# Editing a minibinder against a LysM domain/BON superfamily protein

The surface this binder covers combines beta strands, the side of a helix and nearby loops, with aromatic, aliphatic and charged side chains mixed across it. It belongs to a LysM domain/BON superfamily protein from Bacteroidota.

Target sequence: MSVQNKYADLVAEAHRLEVADLQVREKDNVLYIDGTTKSTSDKDKLWETYSKIDPDFRSADVVLNLAVAEGASTEYTVASGDSLSKIGKAHGVSWQAIYEANKDIIKNPDLIQAGWKLKIPAK

Starting 63-residue minibinder: EEEEEEEEEEEEELKALFEEYLELVKAGKASPEDVKAFRALYNRLSRKSNNYSIYWPYLEALP

Folding the sequences together gives this model.
């Protein structure tokens, strides 16, 4: 079974959701699916379809690379040893912008916890 | 509550494994099995967050 046949439902769902700049390429029996969804909801739908094909998330014959186009900010999960300054530097935004976007969670910008999911505003 | 803590620990473990494979890929020492693991970890991490999209060029450059 070819990777295109194996993941046909996934590619069909990407077309149904009208994923922007959708590119589907096969290289050495690996299927690369790259594109931009309209929303986080659409990204989640595609990952749901993926899970029906590979429920253990162990497949090595596909790569699904999805960006989200809507004005929704990127989500970042705080790792041990992170600071807003380090996170901002890594994402190309100021730490003040991250703080302003997450005032519902962050009460003190010097005190962030591993596991927090922060909105990283677009540049 | 248990699911949130487990997911955080899982992502940290996946990230550490991903970084080990990334170093092998960057050094040109990744076996075919290492390359497969690298792709699978990318999928698992990129599903969880967009933080890993900066590594996409390494996926495109794989043999």
């Amino acid at each position: 079974m070819s990777v295109q046949n194996k993941y046909a439902d996934l590619v069909a769902e990407a077309h149904r959701l009208e994923v922007a700049d959708l590119q589907v390429r096969e290289k050495d029996n690996v299927l690369y699916i790259d594109g931009t969804t309209k929303s986080t909801s659409d990204k989640d739908k595609l990952w749901e379809t993926y899970s029906k094909i590979d429920p253990d998330f162990r497949s090595a014959d596909v790569v699904l690379n999805l960006a989200v186009a809507e004005g929704a900010s990127t989500e970042y999960t705080v790792a041990s040893g992170d600071s807003l300054s380090k996170i901002g530097k890594a994402h190309g935004v100021s730490w003040q912008a991250i703080y302003e976007a997450n005032k519902d969670i962050i009460k003190n910008p010097d005190l962030i916890q591993a596991g927090w999911k922060l909105k990283i505003p677009a540049k | 509550e248990e699911e949130e803590e487990e997911e955080e620990e899982e992502e940290e473990e996946l990230k550490a494994l991903f970084e080990e494979y990334l170093e092998l890929v960057k050094a040109g020492k990744a076996s075919p099995e290492d390359v497969k693991a690298f792709r699978a970890l990318y999928n698992r991490l990129s599903r969880k967050s967009n933080n890993y999209s900066i590594y996409w060029p390494y996926l495109e450059a794989l043999p």

All structures and binding outcomes here come from computational prediction, not measurement. Each variant is built on the best design so far and compared with it, and edits always refer to the binder.

## 1. Y21I+E60L

Q: Would Y21I+E60L be a gain or a loss for binding?

A: A predicted gain, and both edits carry forward. In helix 3, position 60 trades a salt bridge with target R25 for contact with target Y32, whose ring is a natural partner for leucine. Position 21, in helix 1, has no lasting target contact before or after. Either edit could be responsible.

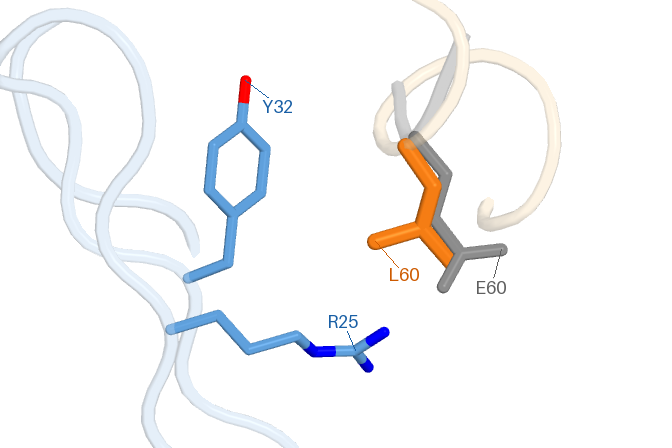
E60L beside target R25 and Y32, with the old side chain gray, the new one orange and target residues blue. These views use one predicted model apiece and draw its polar contacts as dashes; the text goes by what most predictions agree on, which may be fewer bonds.

## 2. A40V

Q: How would A40V change the interaction with the target?

A: It is predicted to strengthen it, so V40 stays. Alanine at this helix 2 position touches target R58, while valine also reaches target A60, probably filling the space better. Nearby, binder R44 gains hydrogen bonds to the backbone of target D56 and F57.

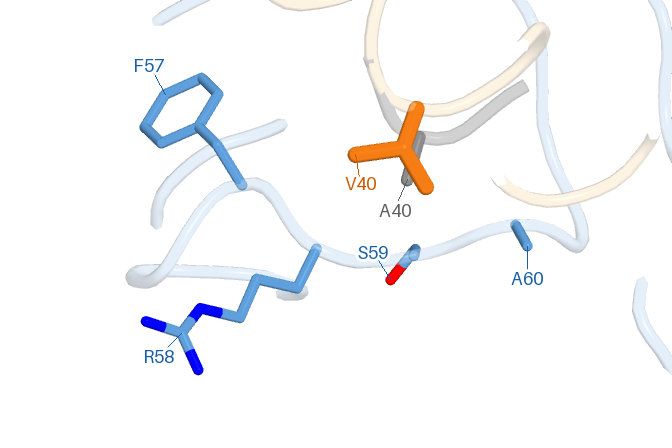
A40V with target F57, R58, S59 and A60.

## 3. N43L+R47M+S53A+L59I

Q: Does the N43L+R47M+S53A+L59I variant hold the target more tightly?

A: Seemingly not; its modelled grip loosens, and it is dropped. In helix 2, L43 lies against target W47, Y50 and V62 but lacks asparagine's hydrogen bonds to the backbone of target V62 and L64. Binder M47 still meets target W47 and F57. In helix 3, position 53 still grazes target N65, and I59 adds contact with target Y32. The lost bonds are a plausible cause, though no edit is isolated.

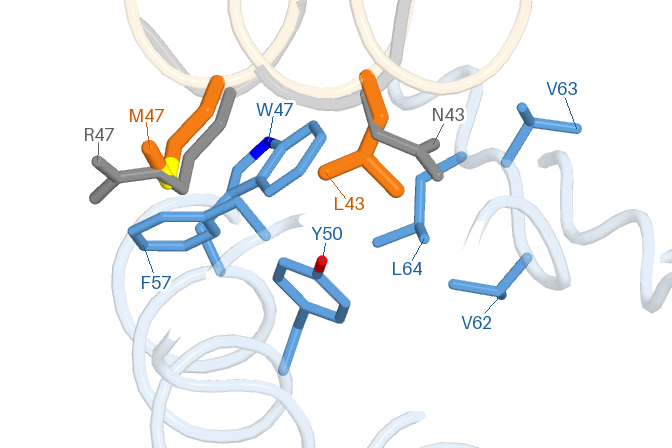
N43L and R47M near target W47, Y50, F57 and V62, with the old binder overlaid on the new pose.

## 4. N43V+L62N

Q: Would N43V+L62N be a gain or a loss?

A: A large predicted loss, so neither edit stays. Binder V43 touches target W47, Y50 and V63, but its side chain cannot hydrogen bond to the target's backbone. In the binder's tail, position 62 loses its backbone hydrogen bond to target K27 and only brushes target Y32. Both losses may contribute.

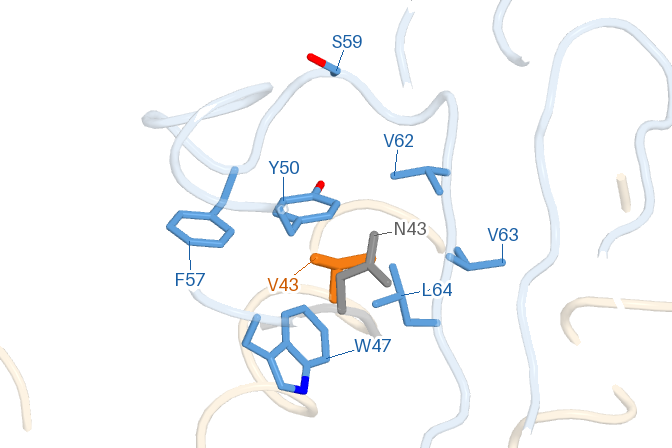
N43V among target W47, Y50, V62, V63 and L64.

## 5. R39V+V40D+R44Q+R47M

Q: How would R39V+V40D+R44Q+R47M change the interaction?

A: It is expected to weaken it greatly, and the variant, which has no reliable bound structure, is discarded. Beforehand, these helix 2 residues cover target V30, W47, V63 and the loop around F57, with binder R39 and R44 hydrogen bonding to that loop's backbone. Replacing the arginines may remove too much at once.

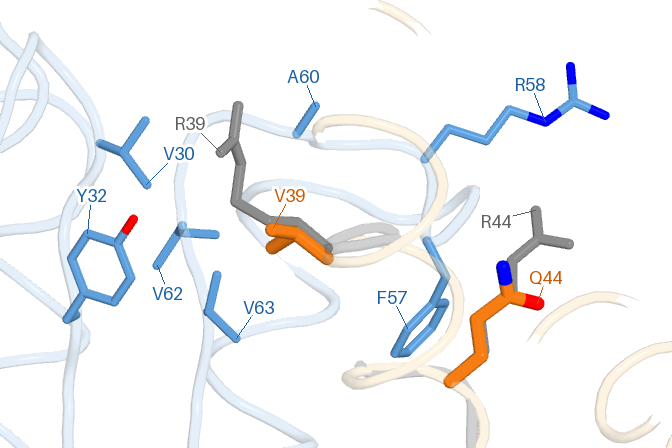
R39V and R44Q overlaid on the earlier pose, near target V30, F57, R58, A60 and V63.

## 6. K36R+L60I

Q: Does the K36R+L60I variant hold on more tightly?

A: Seemingly not; its predicted grip stays similar, and the best design so far stands. Position 36, in helix 2, keeps its positive charge and its contact with target A60. Position 60 remains a hydrophobic neighbor of target Y32.

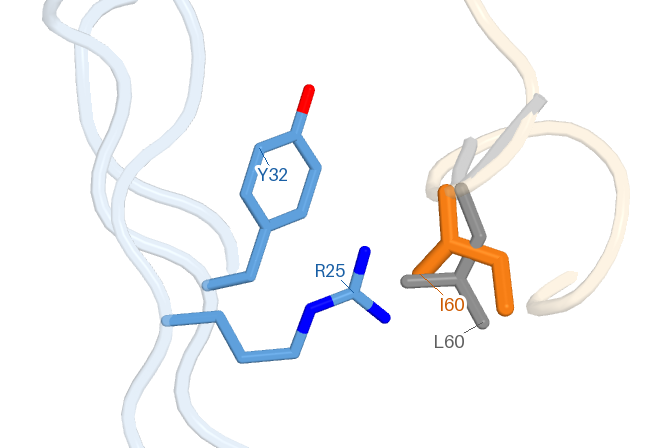
L60I beside target R25 and Y32.

## 7. N43L

Q: Would N43L alone be a gain or a loss?

A: A computed loss, so N43 remains. Leucine touches target W47, Y50, F57, V62 and V63, yet forfeits the hydrogen bonds to the backbone of target V62 and L64. Binder W56 also loses its bond to target D34. This site looks greasy, but its backbone apparently needs a polar partner, which also fits variants 3 and 4.

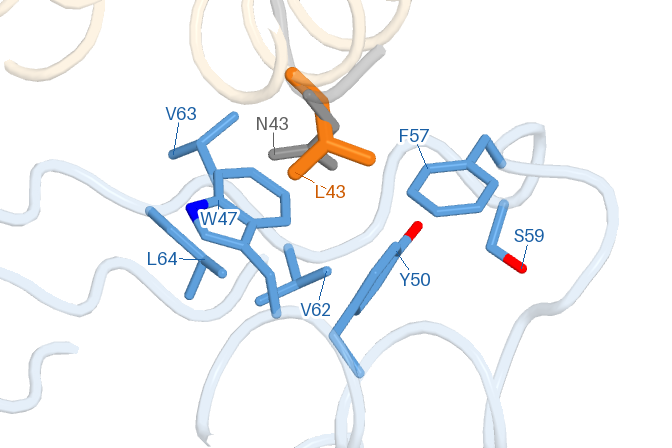
N43L among target W47, Y50, F57, V62, V63 and L64.

## 8. K48E+P63V

Q: How would K48E+P63V change the interaction?

A: It would weaken it, by prediction, and both edits are set aside. The binder's terminal proline only skims target D28, whereas valine rests against target K27 and Y32 and bonds to K27 through its backbone. Meanwhile, binder L60 and L62 lose their contacts with those same residues, perhaps a poor exchange. K48E reverses a helix 2 charge without lasting target contact, and could matter indirectly.

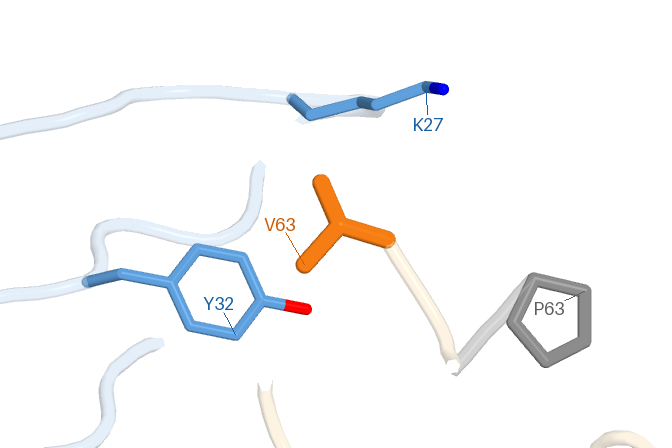
P63V near target K27 and Y32, with the old binder overlaid on the new pose.

## 9. E13R+K36R+Y42F+W56F

Q: Does the E13R+K36R+Y42F+W56F variant hold the target more tightly?

A: Seemingly yes, as modelled, and all four edits carry forward. F42 in helix 2 lies against target V63 and N65, and F56 in helix 3 covers target Y32, D34, V63 and N65. The old side chains' hydrogen bonds, to target N65 and D34 respectively, are gone, suggesting that plain rings suffice on these strands.

Binder R36 still meets target A60, and R13 in helix 1 makes no stable contact. Elsewhere, binder N43 gains a hydrogen bond to target Y50 and the L60 backbone gains one to target K27, while binder R44 loses its bonds to the target loop. No single edit can claim the credit.

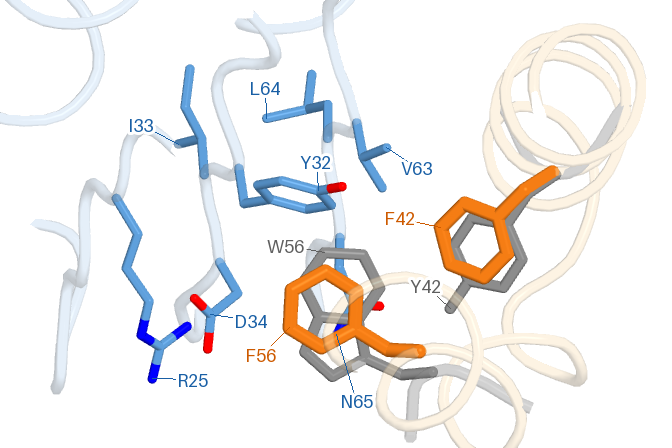
W56F and Y42F with target Y32, D34, V63 and N65.

## 10. R47Q+S49N+N50Q+L62M

Q: Would R47Q+S49N+N50Q+L62M be a gain or a loss?

A: A large predicted loss, with no dependable placement on the target, and nothing is kept. Before editing, binder R47 lies against target W47 and F57, N50 in helix 3 hydrogen bonds to target K43, loop residue S49 grazes that lysine, and the L62 backbone bonds to target K27. Which disruption matters most is unclear.

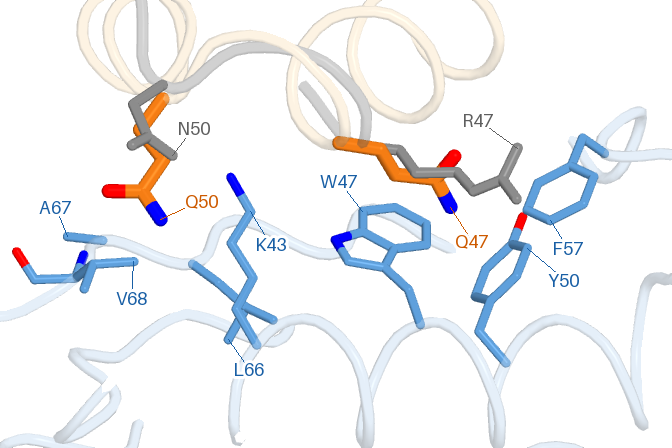
N50Q and R47Q overlaid on the earlier pose, near target K43, W47 and F57.

## 11. E1S+N50D

Q: How would E1S+N50D change the interaction?

A: It is predicted to strengthen it, and both edits join the best design so far. Aspartate keeps asparagine's shape but adds a negative charge, turning the hydrogen bond with target K43 into a salt bridge. That is the likelier explanation, since binder position 1 has no lasting contact either way, but the edits are not tested separately.

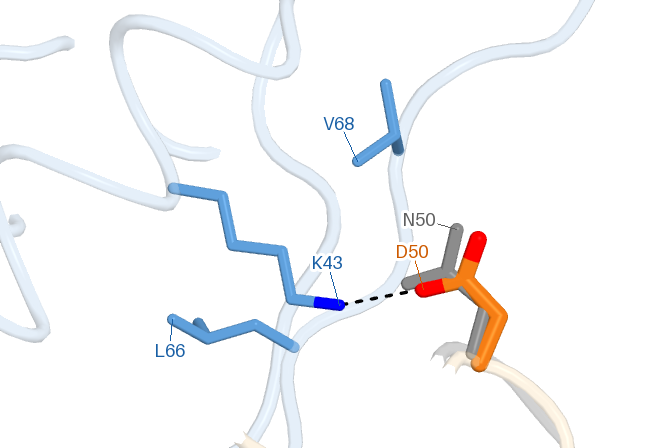
N50D with target K43, L66 and V68.

## 12. R44E+R47H

Q: Does the R44E+R47H variant hold on more tightly?

A: Seemingly not; its predicted grip loosens sharply, no trustworthy complex emerges, and the arginines stay. Both originally touch target F57, and R47 also meets target W47. Aromatic faces tend to favor positive groups, so a negative glutamate and a shorter, mostly neutral histidine may be poor substitutes.

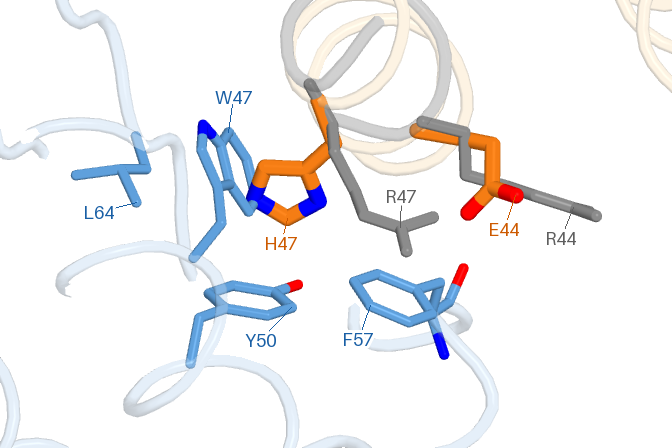
R47H and R44E overlaid on the earlier pose, near target W47, Y50 and F57.

## 13. R47V

Q: Would R47V be a gain or a loss for binding?

A: A large computed loss, so R47 is retained. This edit alone leaves the binder without a convincing docked position. Short, branched valine probably cannot span target W47 and F57 as arginine does. Long, flexible methionine keeps those contacts in variant 3, which suggests that reach matters, whatever the charge adds.

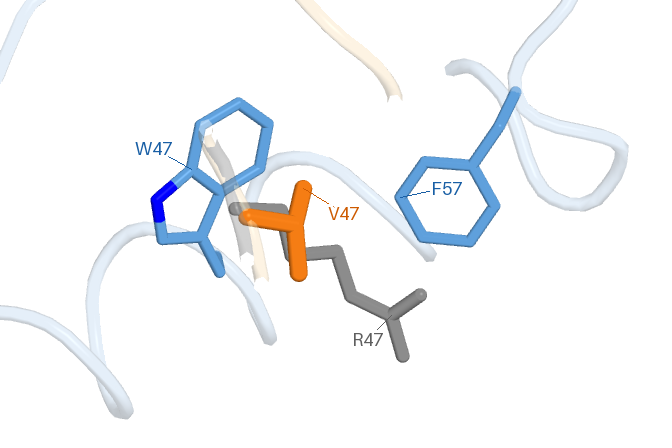
R47V overlaid on the earlier pose, beside target W47 and F57.

## 14. E20R+K29R

Q: How would E20R+K29R change the interaction?

A: It likely wouldn't change it, according to the prediction, and neither edit is adopted. Binder positions 20, in helix 1, and 29, in a loop, have no persistent target contact with either their old or new side chains.

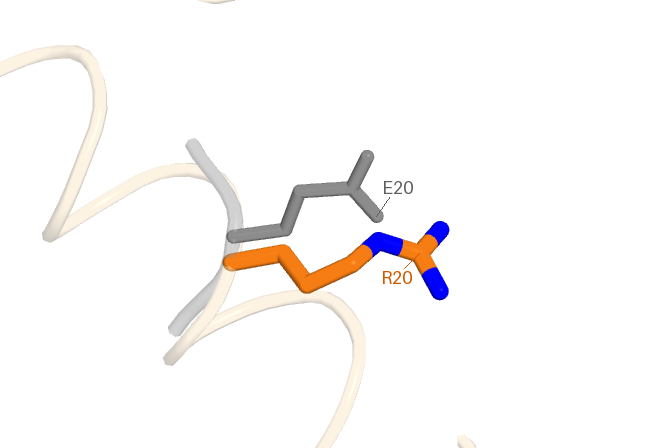
E20R, with no target residue close enough to draw.

## 15. R47L+D50Y

Q: Does the R47L+D50Y variant hold the target more tightly?

A: Seemingly not; its computed grip is far looser, and it is dropped. Tyrosine removes the charge that pairs with target K43, and leucine shortens the side chain facing target W47 and F57. Both could hurt, but the modelled complex is too uncertain to show new contacts.

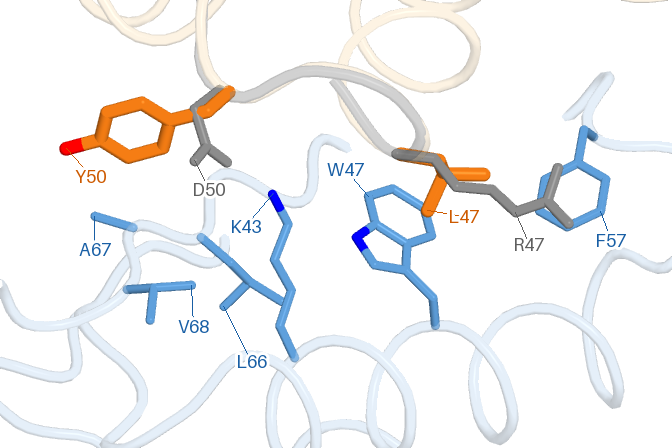
R47L and D50Y overlaid on the earlier pose, near target K43, W47 and F57.

## 16. R47Y+F56I

Q: Would R47Y+F56I be a gain or a loss?

A: A large predicted loss, with no clear binding arrangement, so neither edit stays. A rigid ring replaces the flexible arginine beside target W47 and F57, while binder position 56 loses the ring covering target Y32, D34, V63 and N65. Since position 47 is sensitive by itself, the cost of F56I remains unknown.

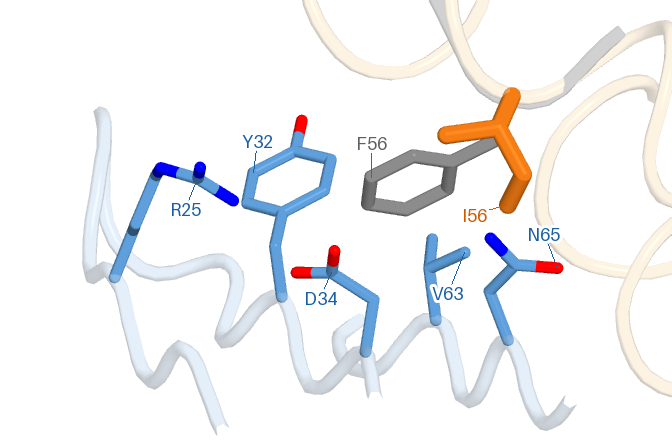
F56I overlaid on the earlier pose, near target Y32, D34, V63 and N65.

## 17. R39F+F42M+S53Y+L59K

Q: How would R39F+F42M+S53Y+L59K change the interaction?

A: It is expected to weaken it severely; the variant cannot be placed reliably and is discarded. Beforehand, binder R39 touches target V30 and V63 and bonds to the A60 backbone, F42 covers target V63 and N65, S53 skims target N65, and the L59 backbone bonds to target Y32. Lost bonding or crowding by the new rings could contribute, but the causes cannot be separated.

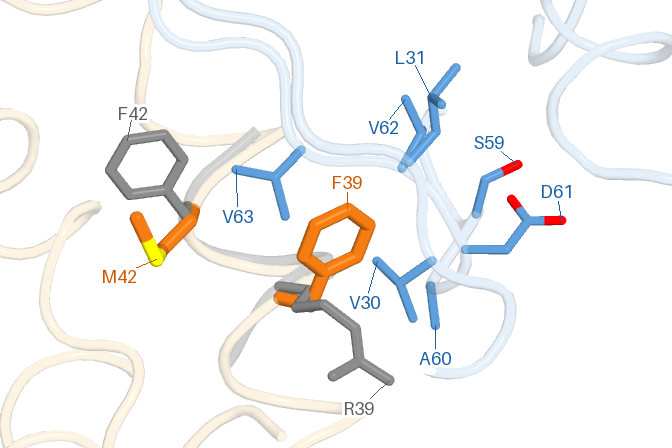
R39F and F42M overlaid on the earlier pose, near target V30, A60 and V63.

## 18. R47A+L60A

Q: Does the R47A+L60A variant hold on more tightly?

A: Seemingly not; its predicted grip loosens greatly, its placement becomes uncertain, and the edits are dropped. Alanine is probably too small to replace binder R47 against target W47 and F57, or binder L60 against target R25 and Y32. Losing the arginine alone might explain the result.

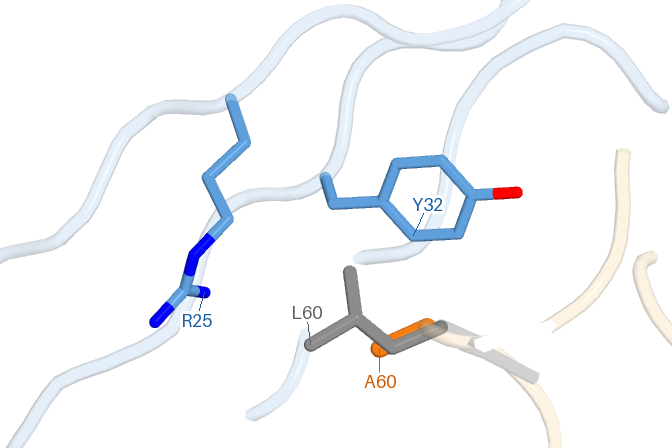
L60A overlaid on the earlier pose, beside target R25 and Y32.

## What this target wants from a binder

The overall best design is variant 11, which carries E1S+E13R+Y21I+K36R+A40V+Y42F+N50D+W56F+E60L. Its predicted binding is far better than the starting design's, and its interface is modelled with confidence.

Final sequence: SEEEEEEEEEEERLKALFEEILELVKAGKASPEDVRAFRVLFNRLSRKSDNYSIYFPYLLALP

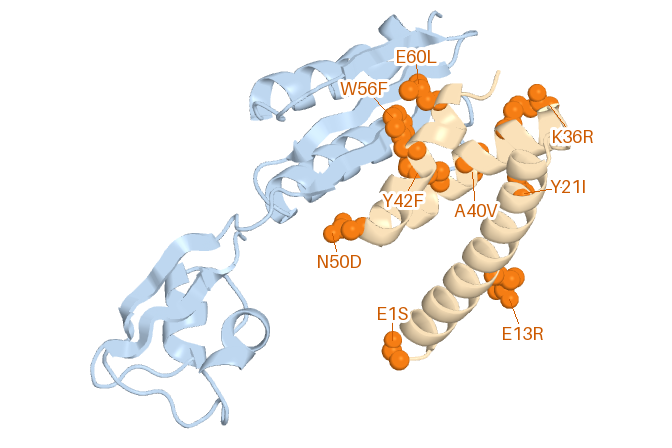
The final complex, with the target pale blue, the binder pale orange and side chains that differ from the start as orange spheres.

The predictions most clearly favor three features of binder helix 2. A long arginine at 47 spans target W47 and F57, an asparagine at 43 hydrogen bonds to the backbone of target V62 and L64, and a valine at 40 fits against target R58 and A60.

With less direct evidence, they favor a negative charge at binder position 50 facing target K43, phenylalanines at 42 and 56 over the target's strands, and a hydrophobic residue at 60 beside target Y32. Binder arginines at 36, 39 and 44 line the target loop that holds F57 and A60.

The predictions argue against shortening binder R47, swapping the hydrogen bonds of binder N43 for extra hydrophobic contact, or stripping several arginines from helix 2 together.